# Designing an antibody Fv against a Halarchaeum zinc-finger protein

The target is a transcription factor zinc-finger domain-containing protein from Halarchaeum, possibly a single domain of it.

Target sequence: MRATTVECPRCEATHEFFLQDEERHLRQCPDCDGWFVFAETRTGVERTALDDPATCPVADCEERVDADDLPAHIVATHDGALD

Starting Fv, numbered sequentially along each chain: VH: DVQLQESGPSLVKPSQTLSLTCSVTGDEIEDEWWSWIRKFPGNRLEYMGYVDPDGKANYNPSLKSRISITRDTSKNQYYLDLNSVTTEDTATYYCANLGGDYWGQGTLVTVSA VL: DIVLTQSPATLSVTPGNSVSLSCRASQSVYNYLHWYQQKSHESPRLLIKYASERVSGIPSRFRGRGRGTRFRLSINSVETEDFGMYFCQQVTVMPPTFGGGTKLEIK

This is the structural model for those sequences.
């Protein structure tokens, strides 16, 4: 586990996020509730506001994800099942 | 085997600074995040903050004006300073890595006049 | 801060029976939830990381499930060594907060 400082792309508030081994992270800003995606790069942190995250359709999950990542989320988290 | 050991006073007077040392053996502290956590009477755990691999610290906002976490890589130690303590700071203090895989045994610090 | 509510506060069980402990978050923590065991006079012991990943050396009777805001720790066929406190911790953003704990005690 590691931690990094990320500035919200909407309200510019800074936050300390804790990270697993994933390269892209979808988070909700604790201050403005806006969604954004960020990734660590060799030169810093790239971040992009996300206006409309998808909701996982798997029962009892309902996690918010970047729409482009929804198939990978379902495979990794739900073993490919749409129960 | 990575081992962590807290050391410092067990009794501190109100308004003083509580100072603790965590000694780490079996790994080098340079490339890891190192934390302080405390457990109050009544089983309430509070995360206090960490020091990162660049030697920069980040704190629980509830403590930000009173807390300092630093490290000395040459001694393989990191430190907690908590200023202006009150009886409400009486707790068992633990050092741990950020991931929670390694914990010290904990040290009880009592704040009493 | 993200609030974690653990229930029940105390759970009495006869060894050999199975139990389920609940942890609920005030907002989504995704799978960024850890479970710890703490016995009397010991340090916390990490059991489960990232909601469901059992730590090396932890017996298979411990099982974590959940994501988002609702999490459970199951212990199948409770053994006498399992009695003690259990805490969940969210690890999404500073401060990584803990639940109030569930005490598992012999019935």
């Amino acid at each position: 586990m590691r931690a990094t400082t990320v500035e919200c792309p909407r309200c510019e508030a800074t936050h300390e996020f804790f990270l697993q081994d994933e390269e892209r992270h979808l988070r909700q800003c604790p201050d403005c509730d806006g969604w954004f995606v960020f990734a660590e790069t060799r030169t810093g942190v790239e971040r992009t506001a996300l206006d409309d995250p998808a909701t996982c359709p798997v029962a009892d999950c309902e996690e918010r994800v970047d729409a482009d990542d929804l198939p990978a989320h379902i495979v990794a988290t739900h073993d490919g099942a749409l129960d | 085997d990575v081992q962590l050991q807290e050391s410092g006073p067990s009794l501190v007077k109100p308004s003083q600074t509580l100072s603790l040392t965590c000694s780490v053996t079996g790994d080098e502290i340079e490339d890891e995040w190192w934390s302080w956590i405390r457990k109050f009477p009544g089983n309430r755990l509070e995360y206090m903050g960490y020091v990162d691999p660049d030697g920069k610290a980040n704190y629980n906002p509830s403590l930000k004006s009173r807390i300092s976490i630093t490290r000395d890589t040459s001694k393989n130690q990191y430190y907690l300073d908590l200023n202006s303590v009150t009886t409400e700071d009486t707790a068992t203090y633990y050092c741990a890595n950020l991931g929670g895989d390694y914990w010290g045994q904990g040290t009880l610090v009592t704040v009493s006049a | 801060d993200i609030v974690l509510t653990q229930s029940p506060a105390t759970l009495s069980v006869t060894p050999g029976n199975s139990v389920s402990l609940s942890c609920r978050a005030s907002q989504s923590v995704y799978n960024y939830l850890h479970w710890y065991q703490q016995k009397s006079h010991e340090s916390p012991r990490l059991l489960i990381k990232y909601a469901s990943e059992r730590v090396s050396g932890i017996p298979s009777r411990f099982r974590g499930r959940g994501r988002g805001t609702r999490f459970r720790l199951s212990i199948n066929s409770v053994e006498t060594e399992d009695f003690g406190m259990y805490f969940c911790q969210q690890v999404t953003v500073m401060p990584p907060t803990f639940g109030g704990g569930t005490k598992l005690e012999i019935k």

All structures and binding outcomes here are computed predictions, not laboratory measurements.

## The surface around target E16, F17 and F18

Problem 1. Should V to W at position 93 of VL be considered a gain-of-binding mutant?

Solution. No, it is predicted to lose binding. In CDR-L3, VL V93 rests against target F17 and P30. Tryptophan may be too bulky there, but the mutant yields no reliable pose to confirm this.

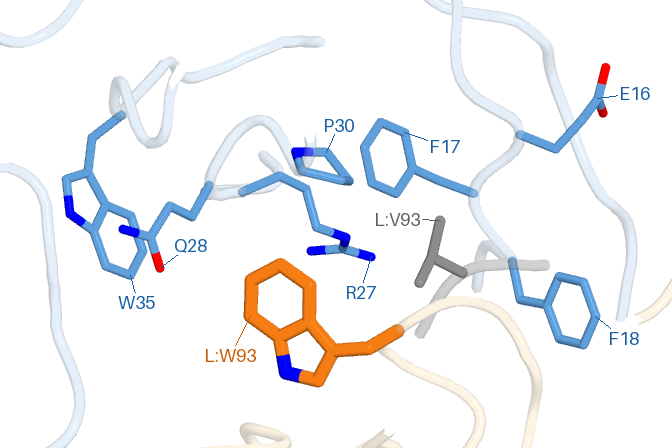
V to W at VL position 93 near target F17 and P30, with the old side chain gray, the new orange and the target blue. Each close-up shows one of several predicted models, with close polar atoms joined by dashes; the text counts only contacts that most of the models share.

Problem 2. What is the verdict on Y to R at VH position 50, N to K at VL position 31 and Y to N at VL position 50: tighter, looser or the same?

Solution. Looser, by prediction. VH Y50 normally contacts target A3, E16 and F18, VL Y50 meets target M1 and Q20, and VL N31 grazes Q20. Losing both rings may matter, but the mutant cannot be placed confidently.

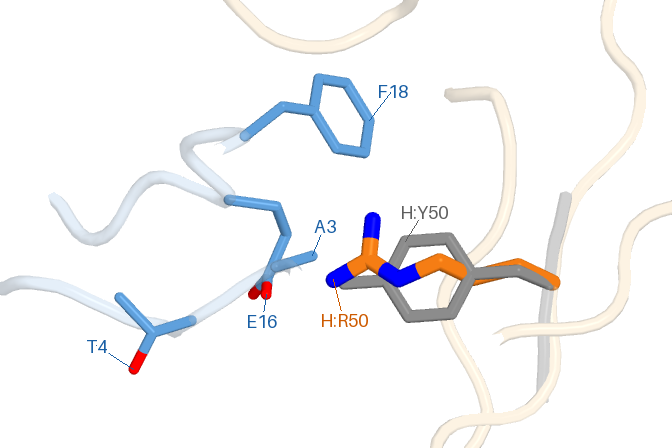
Y to R at VH position 50, overlaid on the earlier pose near target A3, E16 and F18.

Problem 3. Does N to S at position 58 of VH weaken or strengthen the association?

Solution. It strengthens the modelled association and becomes the current lead. In CDR-H2, asparagine merely leans on target E16, whereas the shorter serine hydrogen-bonds to it, a likely source of the gain. VL Q27 also gains hydrogen bonds to target D33 and the C29 backbone, although some packing on M1 and A3 disappears.

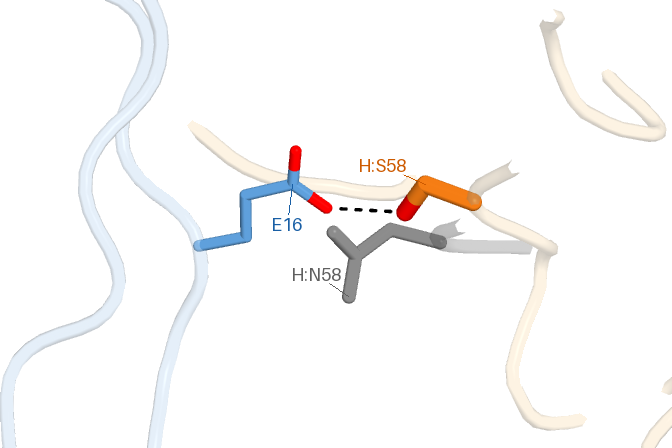
N to S at VH position 58 beside target E16.

Problem 4. Should S to T at position 58 of VH go into affinity maturation?

Solution. No, it is expected to undermine binding. Threonine touches target E16 without hydrogen-bonding, and VH Y50 loses its own bond to E16. The added methyl probably disturbs the arrangement around this carboxylate, so a hydroxyl alone seems insufficient.

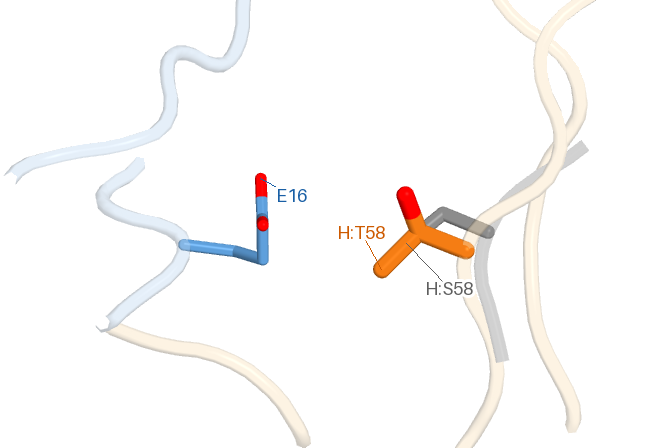
S to T at VH position 58 beside target E16.

## The VL loops and target L19 to P30

Problem 5. In VL, do Q to Y at position 27, Y to E at position 30 and Y to F at position 32 make a better or worse binder?

Solution. A worse one, as computed. Within CDR-L1, VL Y27 keeps a bond to target D33, and VL E30 trades target L26 and E63 for H25 and a salt bridge to R27. VL F32 loses hydrogen bonds to target Q20 and E22. These losses, with lost framework contacts to target E62 and E63, may outweigh the gains.

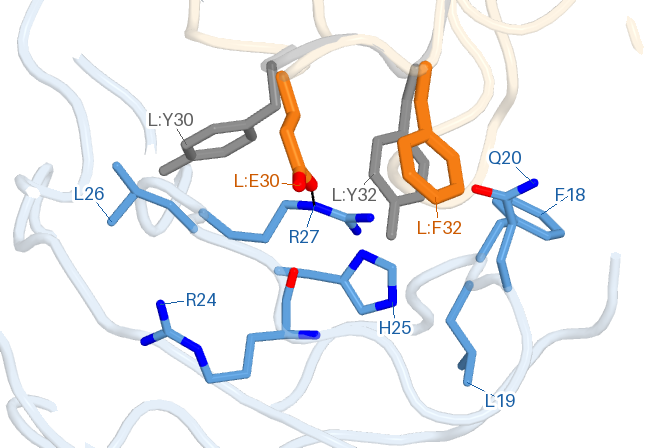
Y to F at VL position 32 and Y to E at VL position 30 near target Q20, H25 and R27, with the old binder overlaid on the new pose.

Problem 6. With S to A at position 28, Y to E at position 32 and V to Y at position 93, all in VL, is binding stronger or weaker than in the current lead?

Solution. Far weaker, by prediction. The original residues touch target Q28 and W35, L19, Q20 and E22, and F17 and P30, respectively. Glutamate might repel target E22, but without a dependable pose the cause stays open.

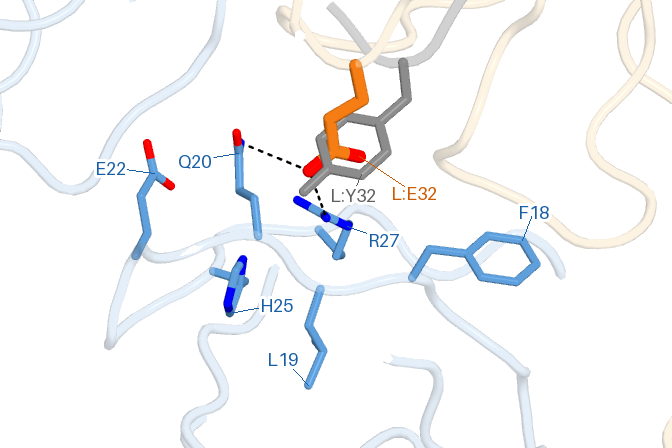
Y to E at VL position 32 near target L19, Q20 and E22.

Problem 7. Do Y to K at VH position 50, Y to Q at VL position 32 and V to I at VL position 93 make a gain-of-binding mutant?

Solution. No, modelled binding falls. VH K50 forms a salt bridge with target E16 but abandons F18, while VL Q32 keeps target Q20 but loses L19. VL I93 adds target H15, apparently too little to offset the missing aromatic packing.

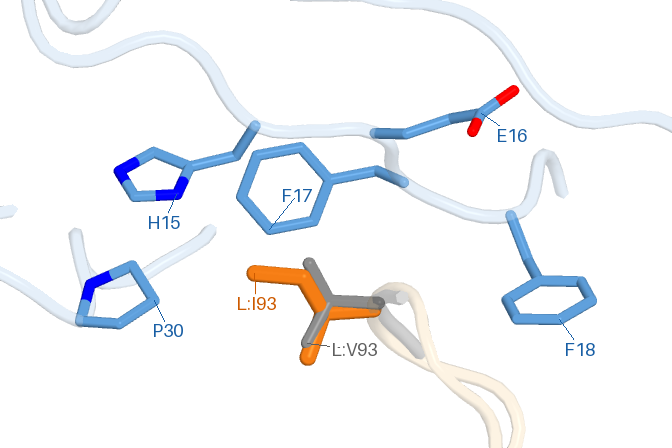
V to I at VL position 93 near target H15, F17 and P30.

Problem 8. What is the verdict on S to T at position 28, Y to I at position 30 and T to S at position 92, all in VL: tighter, looser or the same?

Solution. Tighter in the prediction, so all three enter the current lead. VL S92 retains backbone pairing with target F18 and adds a hydrogen bond to R27. VL T28 keeps target Q28 and W35, while VL I30 only brushes target L26. The new bond may help, but no replacement is tested alone.

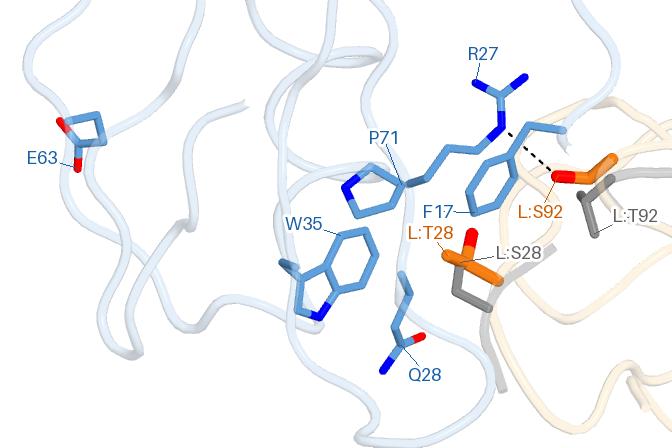
T to S at VL position 92 and S to T at VL position 28 near target R27, Q28 and W35.

Problem 9. In VL, do Y to N at position 50, V to Y at position 93 and M to H at position 94 weaken or strengthen the association?

Solution. They greatly weaken the predicted association. VL N50 still touches target Q20, and VL Y93 still covers target F17 and P30. However, VL H94 lacks the backbone bond to target E16, and CDR-L1 loses bonds to target Q28, C29 and D33. The new rings may unsettle both loops.

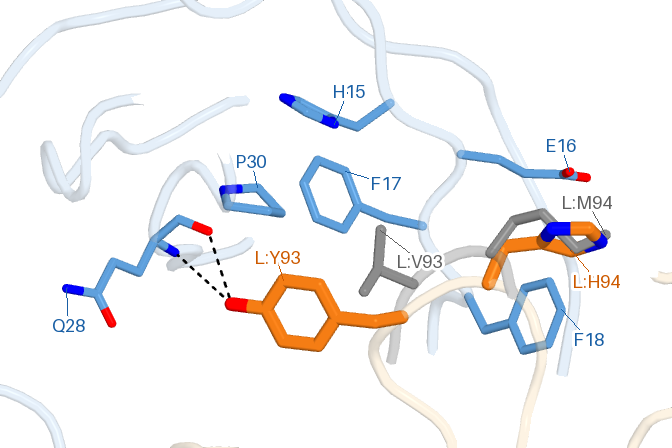
V to Y at VL position 93 and M to H at VL position 94 near target E16, F17, F18 and P30.

Problem 10. Should L to V at VH position 98, Y to F at VL position 32 and V to W at VL position 93 go into affinity maturation?

Solution. No, they lower computed binding. In CDR-H3, the shorter VH V98 keeps target M1 but misses F18. VL F32, lacking a hydroxyl, loses bonds to target Q20 and R27. Either loss could contribute, while VL W93 retains valine's partners.

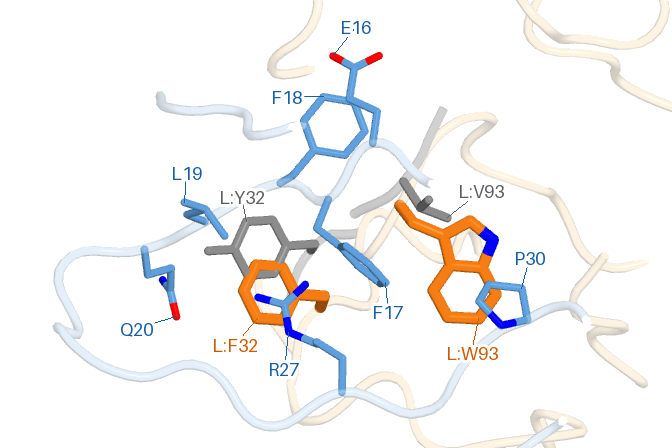
Y to F at VL position 32 and V to W at VL position 93 near target F17, Q20, R27 and P30.

Problem 11. Do Y to S at VH position 50, Y to F at VL position 32 and Y to E at VL position 50 make a better or worse binder?

Solution. A worse binder is predicted. VH S50 lets go of target E16 and F18, and VL E50 leaves target Q20. VL F32 preserves packing but no hydrogen bonds. Together, these losses suggest that tyrosine's ring and hydroxyl are both useful.

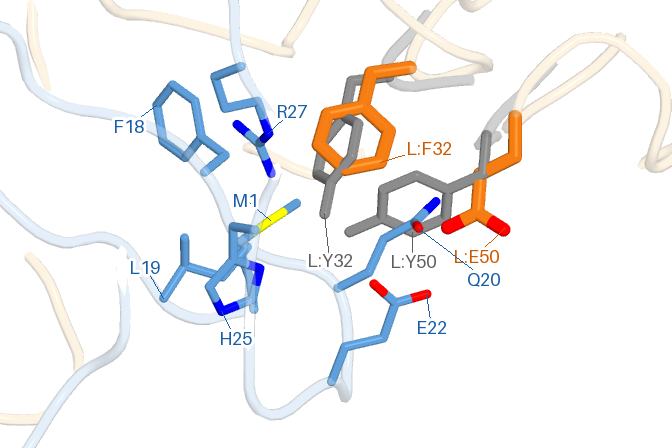
Y to F at VL position 32 and Y to E at VL position 50 near target L19, Q20 and R27.

Problem 12. With S to W at position 92, M to V at position 94 and P to V at position 96, all in VL, is binding stronger or weaker than in the current lead?

Solution. Much weaker, as modelled. Both valines preserve existing contacts, but VL W92 lies against target R27 without serine's bonds to R27 and the F18 backbone. VL Q27 also loses its hydrogen bonds. Tryptophan's bulk is a plausible, unisolated cause.

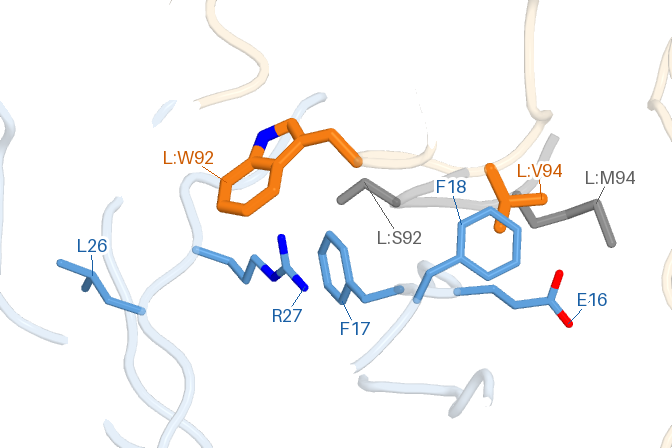
S to W at VL position 92 and M to V at VL position 94 near target E16, F18 and R27.

## The VH loops and the target's N-terminus

Problem 13. Do E to S at VH position 28, W to Y at VH position 33 and T to S at VL position 28 make a gain-of-binding mutant?

Solution. Yes, predicted binding rises, making this the current lead. In CDR-H1, VH Y33 keeps tryptophan's packing on target R2 and A3 and adds a hydrogen bond to the A3 backbone. VH position 28 has no stable contact either way, and the restored VL S28 keeps threonine's partners. The new bond may share credit with added packing by VL I30 and VL V91.

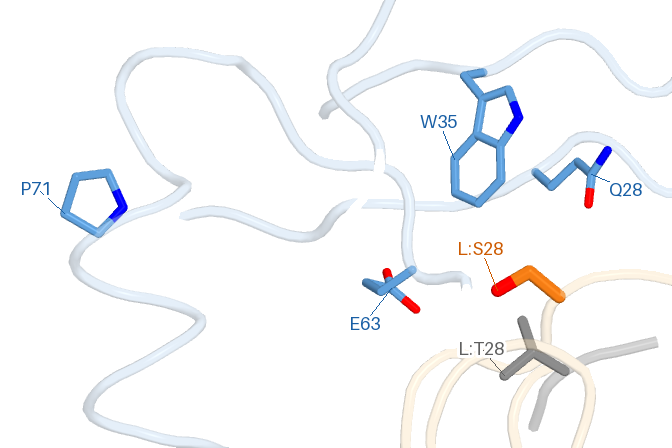
T to S at VL position 28 near target Q28 and W35.

Problem 14. What is the verdict on D to N at position 31, E to D at position 32 and G to D at position 99, all in VH: tighter, looser or the same?

Solution. About the same by prediction, so the current lead stays. VH positions 31 and 32 make no lasting target contact before or after. VH D99 gains a bond to the target M1 backbone, perhaps offset by the cost of stripping water from aspartate.

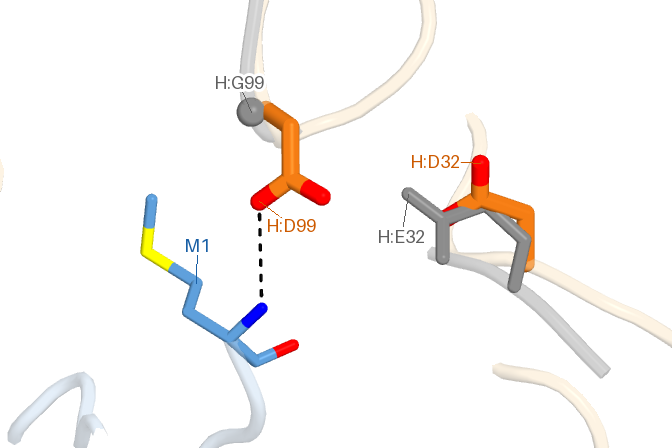
G to D at VH position 99 and E to D at VH position 32, with target M1.

## The binder's tyrosines and their neighbours

Problem 15. Do Y to R at position 50 of both VH and VL, plus I to M at VL position 30, weaken or strengthen the association?

Solution. They weaken the computed association. VH R50 pairs with the charge of target E16 but gives up F18. VL R50 bonds to target Q20 but gives up M1, and VL M30 keeps isoleucine's contacts. VH Y33 also loses its hydrogen bond. As in mutant 7, charge seems a poor substitute for a ring.

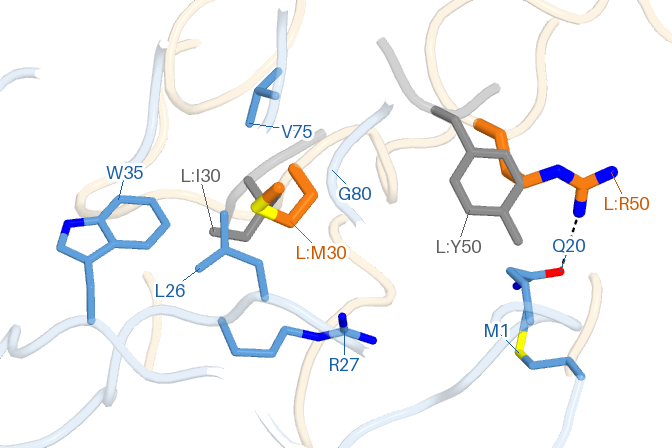
I to M at VL position 30 and Y to R at VL position 50 near target M1, Q20, L26 and W35.

Problem 16. Should I to K at position 30, Y to D at position 32 and Y to M at position 50, all in VL, go into affinity maturation?

Solution. No, binding is expected to suffer. VL K30 and VL D32 form salt bridges with target E63 and R27, but surrender packing on L26, W35, L19 and Q20. VL M50 loses target M1. The ion pairs probably cannot repay so much lost packing.

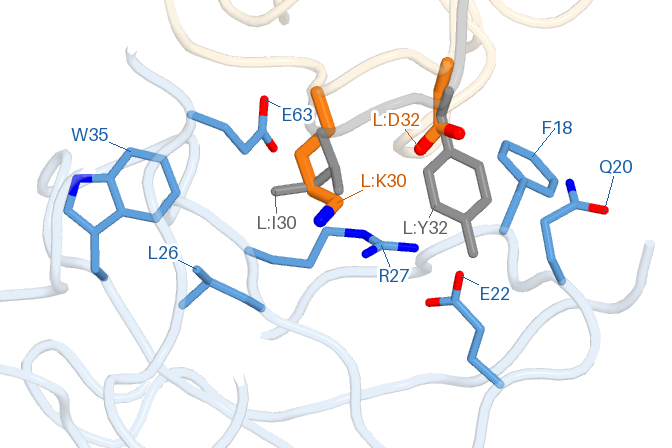
Y to D at VL position 32 and I to K at VL position 30 near target R27, W35 and E63.

Problem 17. Do Y to D at VH position 33, Y to R at VL position 50 and V to Y at VL position 93 make a better or worse binder?

Solution. A far worse one, by prediction. VH D33 forms a salt bridge with target R2 but loses A3, VL R50 scarcely reaches target Q20, and VL Y93 adds a bond to the target Q28 backbone. The pose shifts, taking VH Y50 off target E16 and F18, which probably costs more than the new bonds provide.

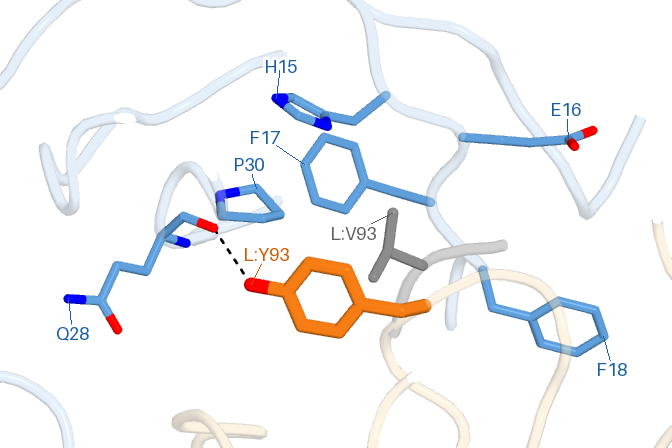
V to Y at VL position 93 near target F17, Q28 and P30.

Problem 18. With Y to W at VH position 50, I to Y at VL position 30 and V to I at VL position 91, is binding stronger or weaker than in the current lead?

Solution. Far weaker, as computed. VH W50 keeps its packing but lacks the bond to target E16. VL Y30 leaves target L26 and W35 for D69. VL I91 gains target F18 while VL M94 loses it, and VL S92 loses its bond to target R27. Three larger side chains may distort the fit.

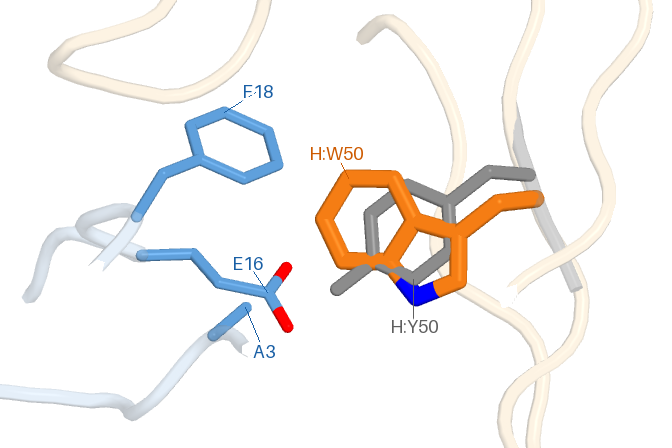
Y to W at VH position 50 near target A3, E16 and F18.

## What this target wants from a binder

The best design overall is mutant 13: VH: DVQLQESGPSLVKPSQTLSLTCSVTGDSIEDEYWSWIRKFPGNRLEYMGYVDPDGKASYNPSLKSRISITRDTSKNQYYLDLNSVTTEDTATYYCANLGGDYWGQGTLVTVSA VL: DIVLTQSPATLSVTPGNSVSLSCRASQSVINYLHWYQQKSHESPRLLIKYASERVSGIPSRFRGRGRGTRFRLSINSVETEDFGMYFCQQVSVMPPTFGGGTKLEIK

It is predicted to bind far better than the start, with moderate confidence in its interface. VH carries E to S at position 28, W to Y at position 33 and N to S at position 58. VL carries Y to I at position 30 and T to S at position 92.

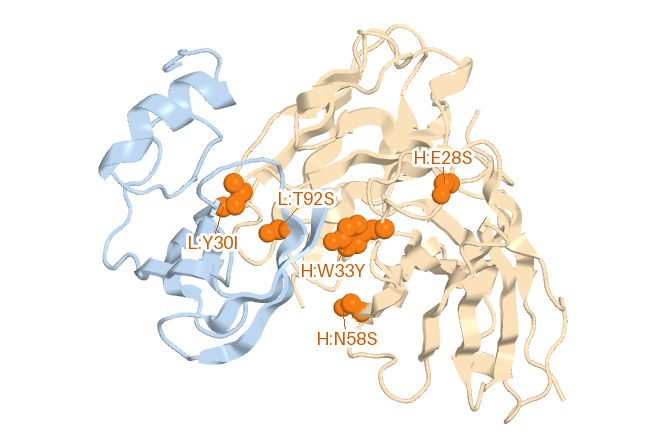
The final complex, with the target pale blue, the binder pale orange and side chains that differ from the start as orange spheres.

The predictions favor CDR-L3 paired backbone to backbone with target E16 and F18 through VL M94 and a small VL S92, with compact VL V93 against target F17 and P30. Target E16 suits hydrogen bonds from VH Y50 and VH S58, the only improvement tested alone. Target M1 and F18 suit hydrophobic cover such as VH L98.

Around this core, they favor tyrosines at VH 33, VL 32 and VL 50, hydrophobic VL I30 beside target L26 and W35, and polar VL Q27 near target C29 and D33. Framework VL R67 and VL R70 meet the acidic target E63 and E62.

They disfavor threonine at VH 58, large rings in CDR-L3, and trading tyrosine packing for salt bridges. Most of these preferences come from combined replacements, so individual contributions remain inferences.